# Side-chain swaps in a minibinder against a bacterial globin

The target is a bacterial globin domain-containing protein, possibly represented here by a single domain. Its site is a mostly helical surface where nonpolar side chains lie among polar and charged ones, many of them lysines and arginines.

Target sequence: MNFMSKLYGFLTLGRTALLPMPSAESKVDGSISARQAWLVQSSWKHVRPIADQAATLFYDKLFELDPSIKPLFAHTEMKEQQKKLMQTMTVVVNGLNRLDKMVPAVQALGKRHIDYGVQADHYSTVGAALLWTLQQGLGEAFTPEVEEAWSVTYTVLAGTMQGAAAEVTV

The starting 73-residue minibinder: SNDAWKVEAAEAVFDGSEMAAYYGKPEEALKYLRKARKIYKEHGEDDLVELVDKLIEGVKEGKTRKELMDILV

Predicted structure:
Amino acid sequence: MNFMSKLYGFLTLGRTALLPMPSAESKVDGSISARQAWLVQSSWKHVRPIADQAATLFYDKLFELDPSIKPLFAHTEMKEQQKKLMQTMTVVVNGLNRLDKMVPAVQALGKRHIDYGVQADHYSTVGAALLWTLQQGLGEAFTPEVEEAWSVTYTVLAGTMQGAAAEVTV
Amino acid sequence: SNDAWKVEAAEAVFDGSEMAAYYGKPEEALKYLRKARKIYKEHGEDDLVELVDKLIEGVKEGKTRKELMDILV
Repeated sequence: MNFMSKLYGFLTLGRTALLPMPSAESKVDGSISARQAWLVQSSWKHVRPIADQAATLFYDKLFELDPSIKPLFAHTEMKEQQKKLMQTMTVVVNGLNRLDKMVPAVQALGKRHIDYGVQADHYSTVGAALLWTLQQGLGEAFTPEVEEAWSVTYTVLAGTMQGAAAEVTV
Repeated sequence: SNDAWKVEAAEAVFDGSEMAAYYGKPEEALKYLRKARKIYKEHGEDDLVELVDKLIEGVKEGKTRKELMDILV
């Protein structure tokens, strides 16, 4: 029962839910397709072996794009922050097939960022730094389709973190 | 497949964190977190075992919602 996305598709619809790559028409949560989630998960496997480098690139780029973000980390142990980023990203990416179950936790992460002084326009800068970092780490594997998958996924996650108090569009 | 254990472990991390942080149910939280820990250990995810162990310890110590979220953020 715990391989729910594959088993759920098999049990509920009588279709080939065990396909190794889901079709583009299958949806995880209505905003991210099953194929997009798979592309994010597949590409993240290649980033994890260079997680320390990727985290360094990400924060360096983030602070380059908007130096006003850096003071938010003035009292932060950056090596520990980089480790937490990679650990939490891996758990979030691994759970994309059940994003519906992760919404309360993602909202809590967003609320915690507000406590640190993170503002709405910082999320767009974070997204830009993330995509740039993935391009550096993945090189030619960062195809337009992979880039789109990450862009859509980040938009949904960032919107969830920001939108705890905002109107929820169904 | 390999992806099933990843989803199961991720769900267990978030279910466990939610049970402790929002429902005040530390024993249920520990059940989920120990499940996630077992899955990650069995699959050689030593860095994620470390994350989960911090969450388990935080729940046992009665950490607040903000303190538990600091482990993830």

Nothing here is measured: all structures and binding effects are computed predictions. Each variant is compared with the parent, the best design so far, and every swap is made in the binder.

## Leu51Thr and Val73Trp

Does combining Leu51Thr with Val73Trp gain binding? No, it is predicted to lose binding. In the parent, Leu51 in helix 3 rests against target Gln87, and the terminal Val73 meets target Leu109, Arg112 and Tyr116. The variant has no reliable placement on the target, and neither swap can be blamed alone.

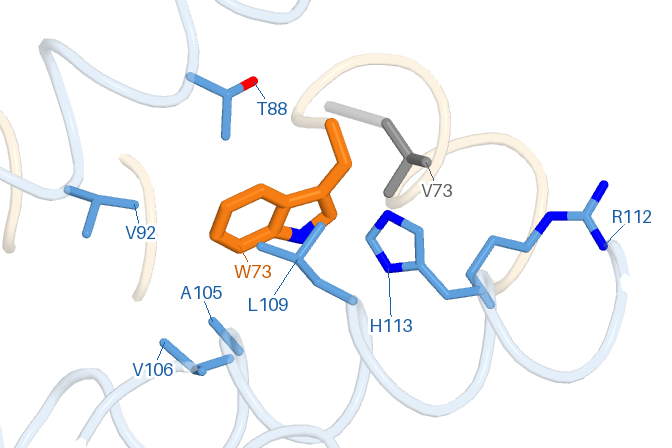
Val73Trp is overlaid on the parent's pose, with the old side chain gray, the new one orange, and target residues, including Leu109 and Arg112, blue. Here and below, any dashes link polar atoms that lie close in one sampled model; the text goes by what most predictions agree on, which may be fewer bonds.

## Leu48Ser

How does Leu48Ser affect affinity? Predicted affinity falls sharply. Binder Leu48, in helix 3, lies against target Gln87 and Thr90. With serine the docking becomes uncertain, probably because a small polar group cannot cover the same surface.

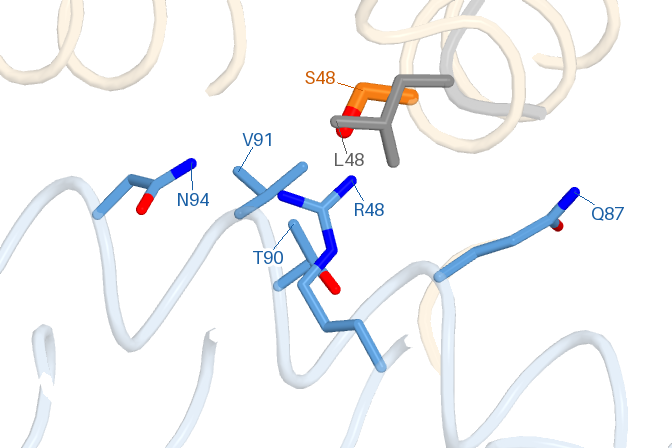
Leu48Ser is shown with target Gln87, Thr90 and Val91.

## Leu51Ala and Leu72Tyr

Is binding tighter, looser or the same with Leu51Ala and Leu72Tyr? Much looser, by prediction, with no dependable bound arrangement. Alanine shortens the side chain that meets target Gln87. Tyrosine enlarges a helix 4 residue that makes a backbone hydrogen bond to target Thr88. Either could be responsible.

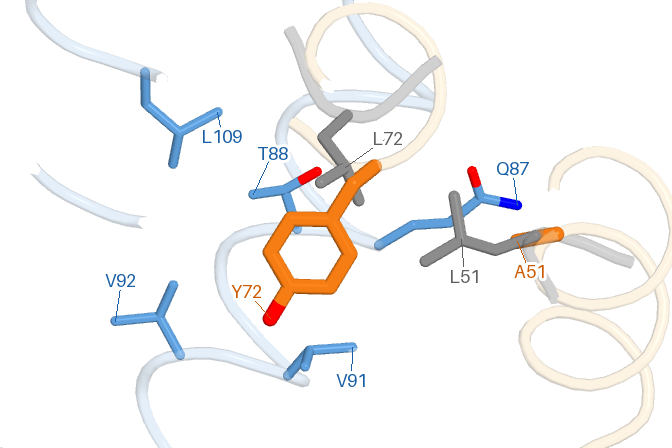
Leu51Ala and Leu72Tyr are overlaid on the parent's pose near target Gln87, Thr88 and Leu109.

## Tyr40Phe

Should Tyr40Phe count as a gain in binding? No, the computed loss is large. Binder Tyr40, in helix 2, only grazes target Val91, yet removing its hydroxyl leaves the complex uncertain. That contact does not explain the result; the hydroxyl may support the binder's own fold.

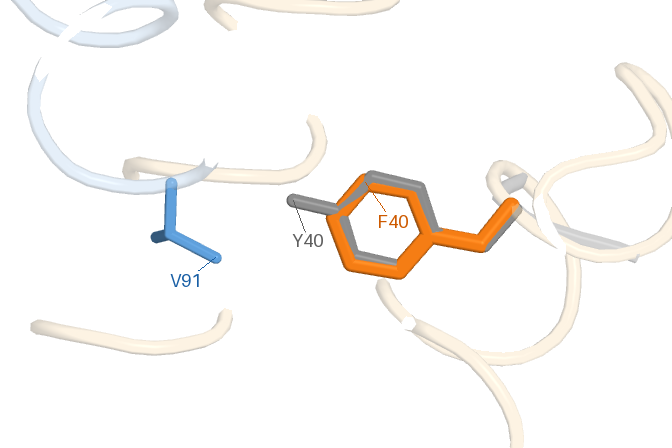
Tyr40Phe is overlaid on the parent's pose beside target Val91.

## Leu48Ala

What does Leu48Ala do to affinity? Modelled affinity drops steeply, and no trustworthy docking emerges. Alanine is nonpolar but fares badly, as serine does, suggesting that contact with target Gln87 and Thr90 needs leucine's reach.

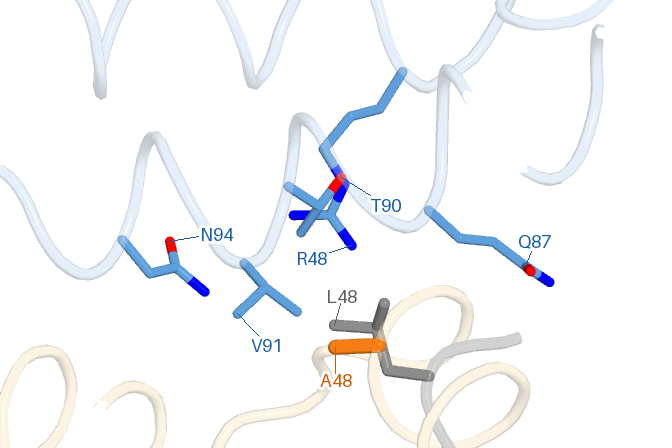
Leu48Ala appears with target Gln87, Thr90 and Asn94.

## Leu51Ser

Does Leu51Ser tighten binding, loosen it or leave it alone? It loosens predicted binding greatly, leaving the binder's position unresolved. Leucine can lie along the methylene groups of target Gln87, a fit that serine is probably too short and polar to match.

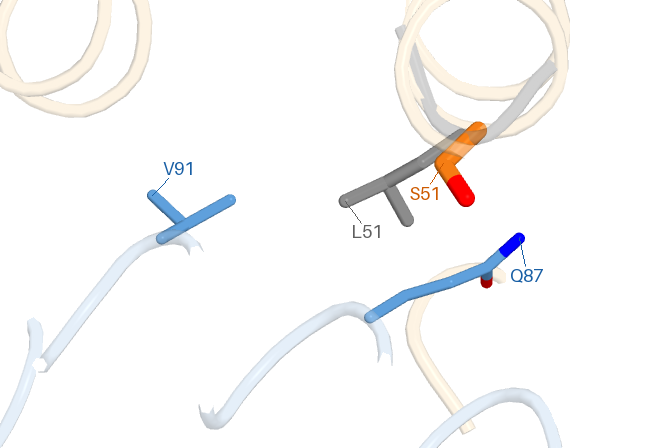
Leu51Ser is superimposed on the parent's pose by target Gln87 and Val91.

## Ala4Trp

Is Ala4Trp a gain-of-binding variant? No, it is expected to lose binding. Binder Ala4, early in helix 1, has no consistent target partner, and the variant cannot be placed reliably. The contacts offer no explanation, although the bulky ring might cause crowding.

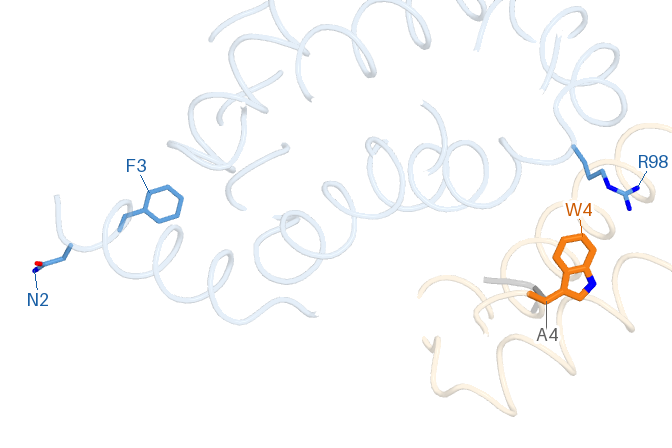
Ala4Trp is drawn with target Asn2, Phe3 and Arg98.

## Tyr22Lys

How does affinity respond to Tyr22Lys? Predicted affinity increases, and this variant becomes the parent. Binder Tyr22, in helix 1, leans on target Ala108, whereas lysine finds no lasting partner. Elsewhere, binder Leu72 gains contact with target Leu109, so removing the ring may let neighboring surfaces settle together.

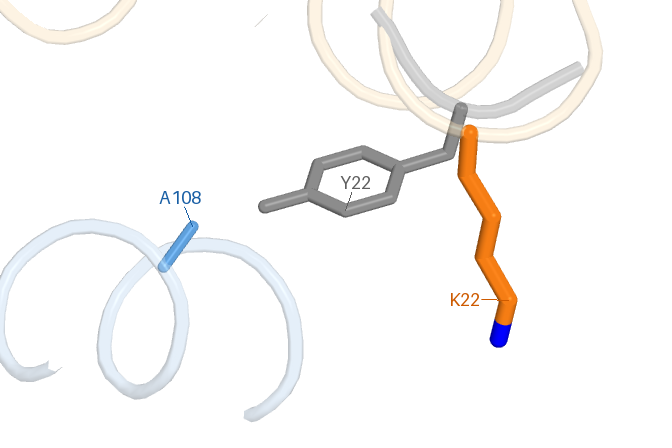
Tyr22Lys is shown beside target Ala108.

## Val7Asp

What is the verdict on Val7Asp: tighter, looser or the same? Looser, as modelled. Binder Val7, in helix 1, touches target Asn97. Aspartate keeps that contact, adds a hydrogen bond to it and reaches target Arg98, but binder Glu11 loses its packing against that arginine. The cost of partly burying a charge may outweigh the new contacts.

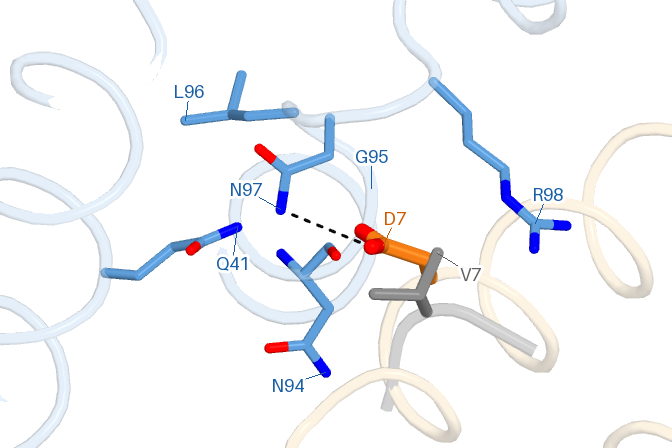
Val7Asp appears with target Asn94, Asn97 and Arg98.

## Leu48Gly and Leu72Phe

Do Leu48Gly and Leu72Phe together gain binding? No, they bring a large predicted loss. Glycine gives up target Gln87 and Thr90 and only brushes Val91. Phenylalanine lies against target Thr88 but loses the backbone hydrogen bond there and the contact with Leu109. Earlier swaps at position 48 make glycine a likely contributor, though the effects are not separated.

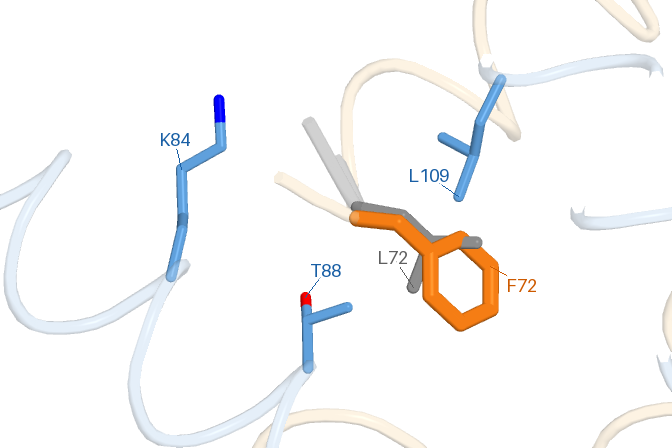
Leu72Phe is shown with target Lys84, Thr88 and Leu109.

## Lys6Asp

What effect does Lys6Asp have on affinity? None is discernible in the prediction, so the parent stays. This helix 1 position keeps touching target Asn94 and gains a salt bridge to target Lys45. However, the binder shifts, gaining contacts such as target Trp38 while its Val7 and Val13 lose theirs with target Asn97 and Val91. The changes plausibly cancel.

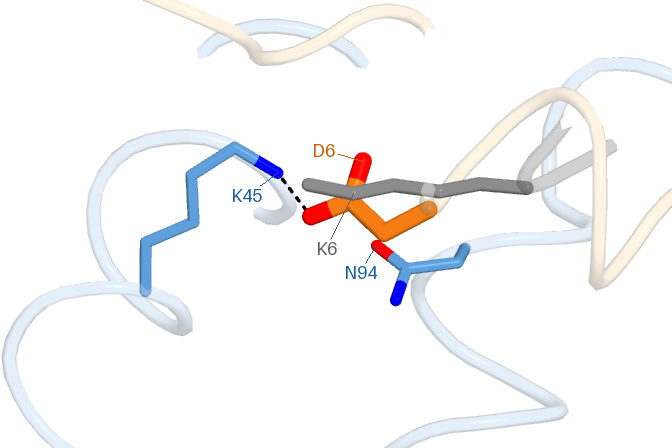
Lys6Asp is drawn with target Lys45 and Asn94.

## Glu11Val and Val73Leu

Do Glu11Val and Val73Leu make binding tighter, looser or no different? Tighter, by prediction, and both pass into the new parent. Binder Val11, in helix 1, gives up a salt bridge to target Arg98 but still lies against Arg98 and Lys101, presumably along their nonpolar stems. Binder Leu73 trades valine's packing and backbone hydrogen bond for glancing contacts with target Gln81, Lys84, Thr88 and Leu109. These contacts do not explain the gain, and neither swap earns credit alone.

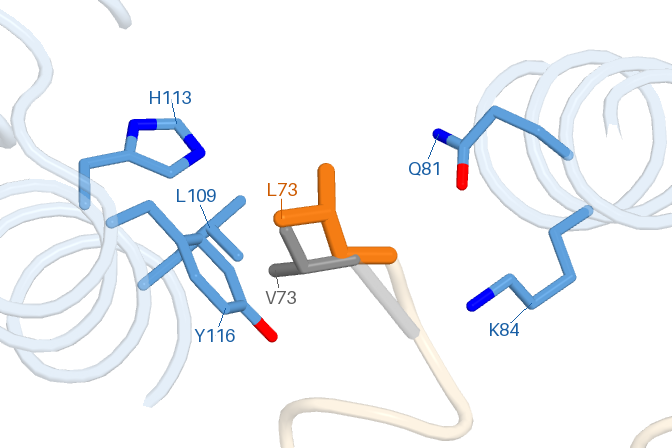
Val73Leu appears with target Gln81, Lys84, Leu109 and Tyr116.

## Lys6Tyr and Leu73Tyr

Should Lys6Tyr with Leu73Tyr be considered a gain? No, predicted binding weakens greatly, and the docking is unreliable. In the parent, Lys6 meets target Asn94 and Leu73 only skims the target. Either ring might crowd the interface, but the cause is unresolved.

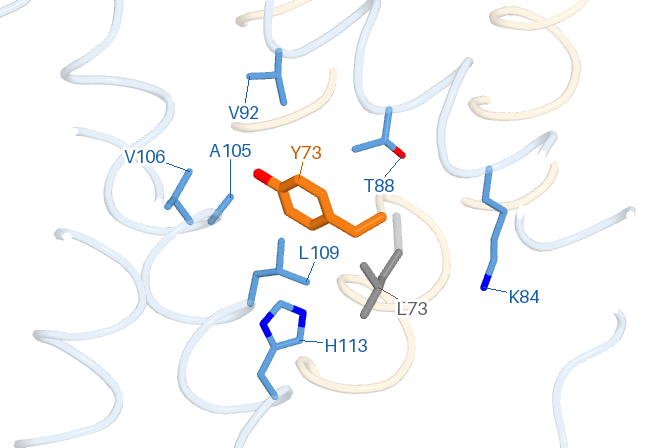
Leu73Tyr is overlaid on the parent's pose near target Thr88, Leu109 and His113.

## Glu50Lys

How does Glu50Lys change affinity? Computed affinity decreases. Binder Glu50, in helix 3, forms a salt bridge with target Lys83, while lysine has no stable partner. Losing that charge pair probably costs more than binder Leu73 gains by newly touching target Ala105.

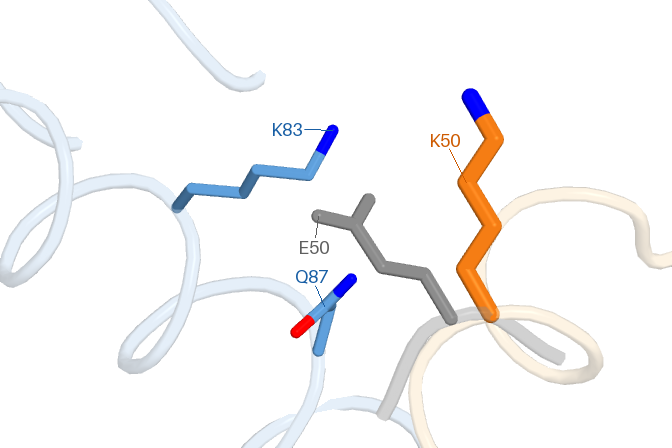
Glu50Lys is shown with target Lys83 and Gln87.

## Glu50Arg

Is Glu50Arg tighter, looser or the same? Looser, in the prediction. Arginine replaces the salt bridge with a positive charge close to target Lys83, while binder Leu73 again reaches target Ala105. Both charge reversals suggest that this position prefers an acid.

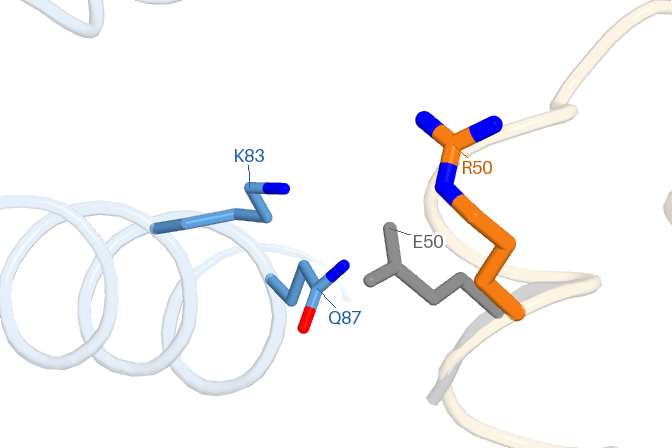
Glu50Arg is drawn beside target Lys83 and Gln87.

## Leu48Trp

Does Leu48Trp gain binding? No, the expected loss is large, with no convincing bound arrangement. Tryptophan may be too big for the space by target Gln87 and Thr90. Since smaller residues also fare badly, leucine's size and shape appear to matter.

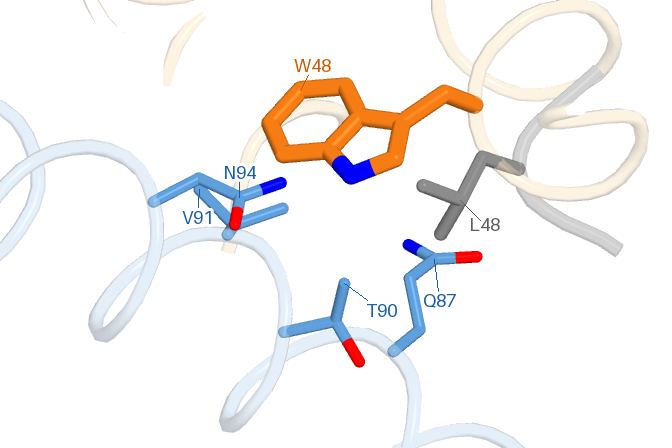
Leu48Trp appears with target Gln87, Thr90 and Val91.

## Ser17Leu

What happens to affinity with Ser17Leu? Modelled affinity increases, and the variant becomes the parent. Binder Ser17, in helix 1, has no regular target contact, whereas leucine lightly touches target Ala105 and Leu109. Binder Glu18 loses contact with target Pro104. Leucine may suit this nonpolar patch or stabilize the helix, though such faint contacts cannot settle the reason.

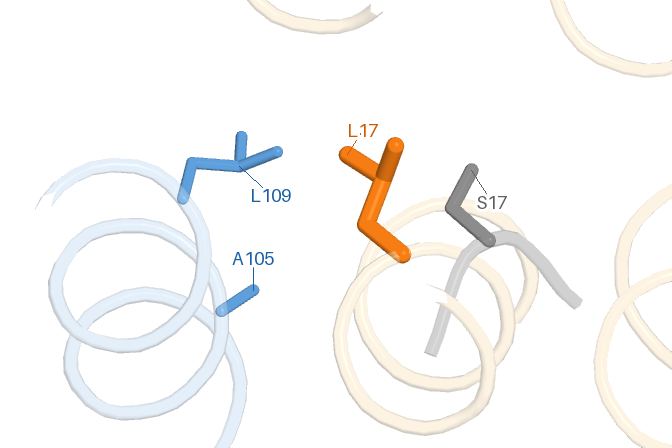
Ser17Leu is shown with target Ala105 and Leu109.

## Leu51Thr

Does Leu51Thr alone leave binding tighter, looser or unchanged? Much looser, as computed. Threonine hydrogen-bonds to target Gln87 in place of leucine's packing. Binder Asp47 also loses its salt bridge to target Arg48, and binder Asn2 its contact with target Gln41. The hydrogen bond seems a poor substitute for nonpolar coverage.

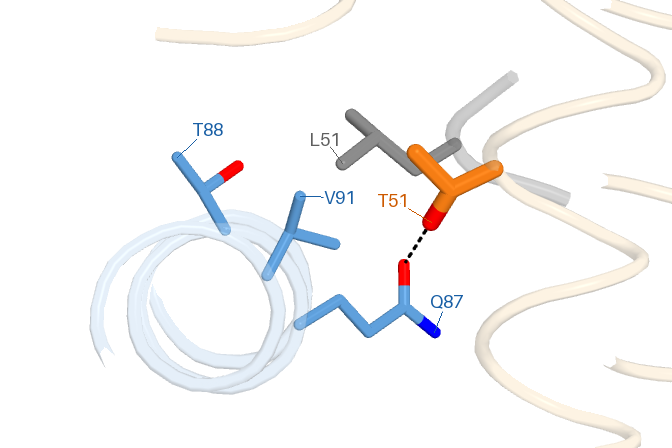
Leu51Thr is drawn with target Gln87, Thr88 and Val91.

## What this target wants from a binder

The best design carries Glu11Val, Ser17Leu, Tyr22Lys and Val73Leu. It is predicted to bind far better than the start, with a confidently modelled interface.

Its sequence: SNDAWKVEAAVAVFDGLEMAAKYGKPEEALKYLRKARKIYKEHGEDDLVELVDKLIEGVKEGKTRKELMDILL

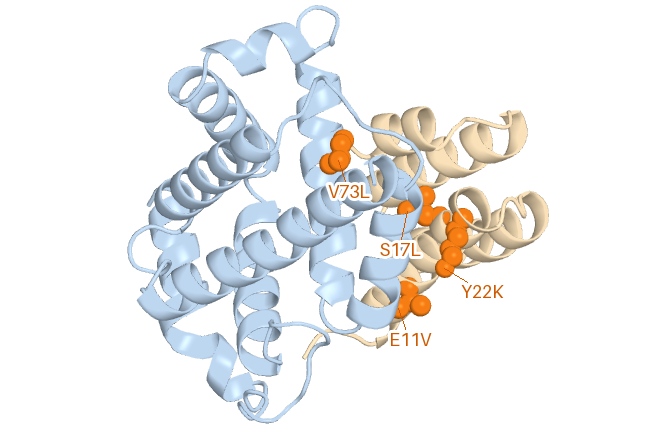
The whole complex shows the target in pale blue, the binder in pale orange, and side chains that differ from the start as orange spheres.

The predictions favor leucine at binder positions 48 and 51, against target Gln87 and, for Leu48, Thr90. They also favor a largely nonpolar face on helix 1, including Leu17. On that face, Val7 meets target Asn97 and Val11 meets target Arg98 and Lys101. Binder Val13 and Phe14 cover the area around target Val91, though no swap tests them.

Acidic side chains appear to suit the surrounding positive charges. The best evidence is for binder Glu50 opposite target Lys83. Untested salt bridges also join binder Asp15 to target Lys101, and binder Glu45 and Asp47 to target Arg48. The binder's C-terminal end adds backbone hydrogen bonds to target Gln81, Lys84 and Thr88.

Finally, the predictions favor lysine over tyrosine at binder position 22 and keeping Tyr40. They argue against much smaller or larger residues at 48, small polar ones at 51, positive charge at 50, aspartate at 7 and tryptophan at 4. Aromatic rings at 72 and 73 also deserve caution, although they appear only in paired swaps.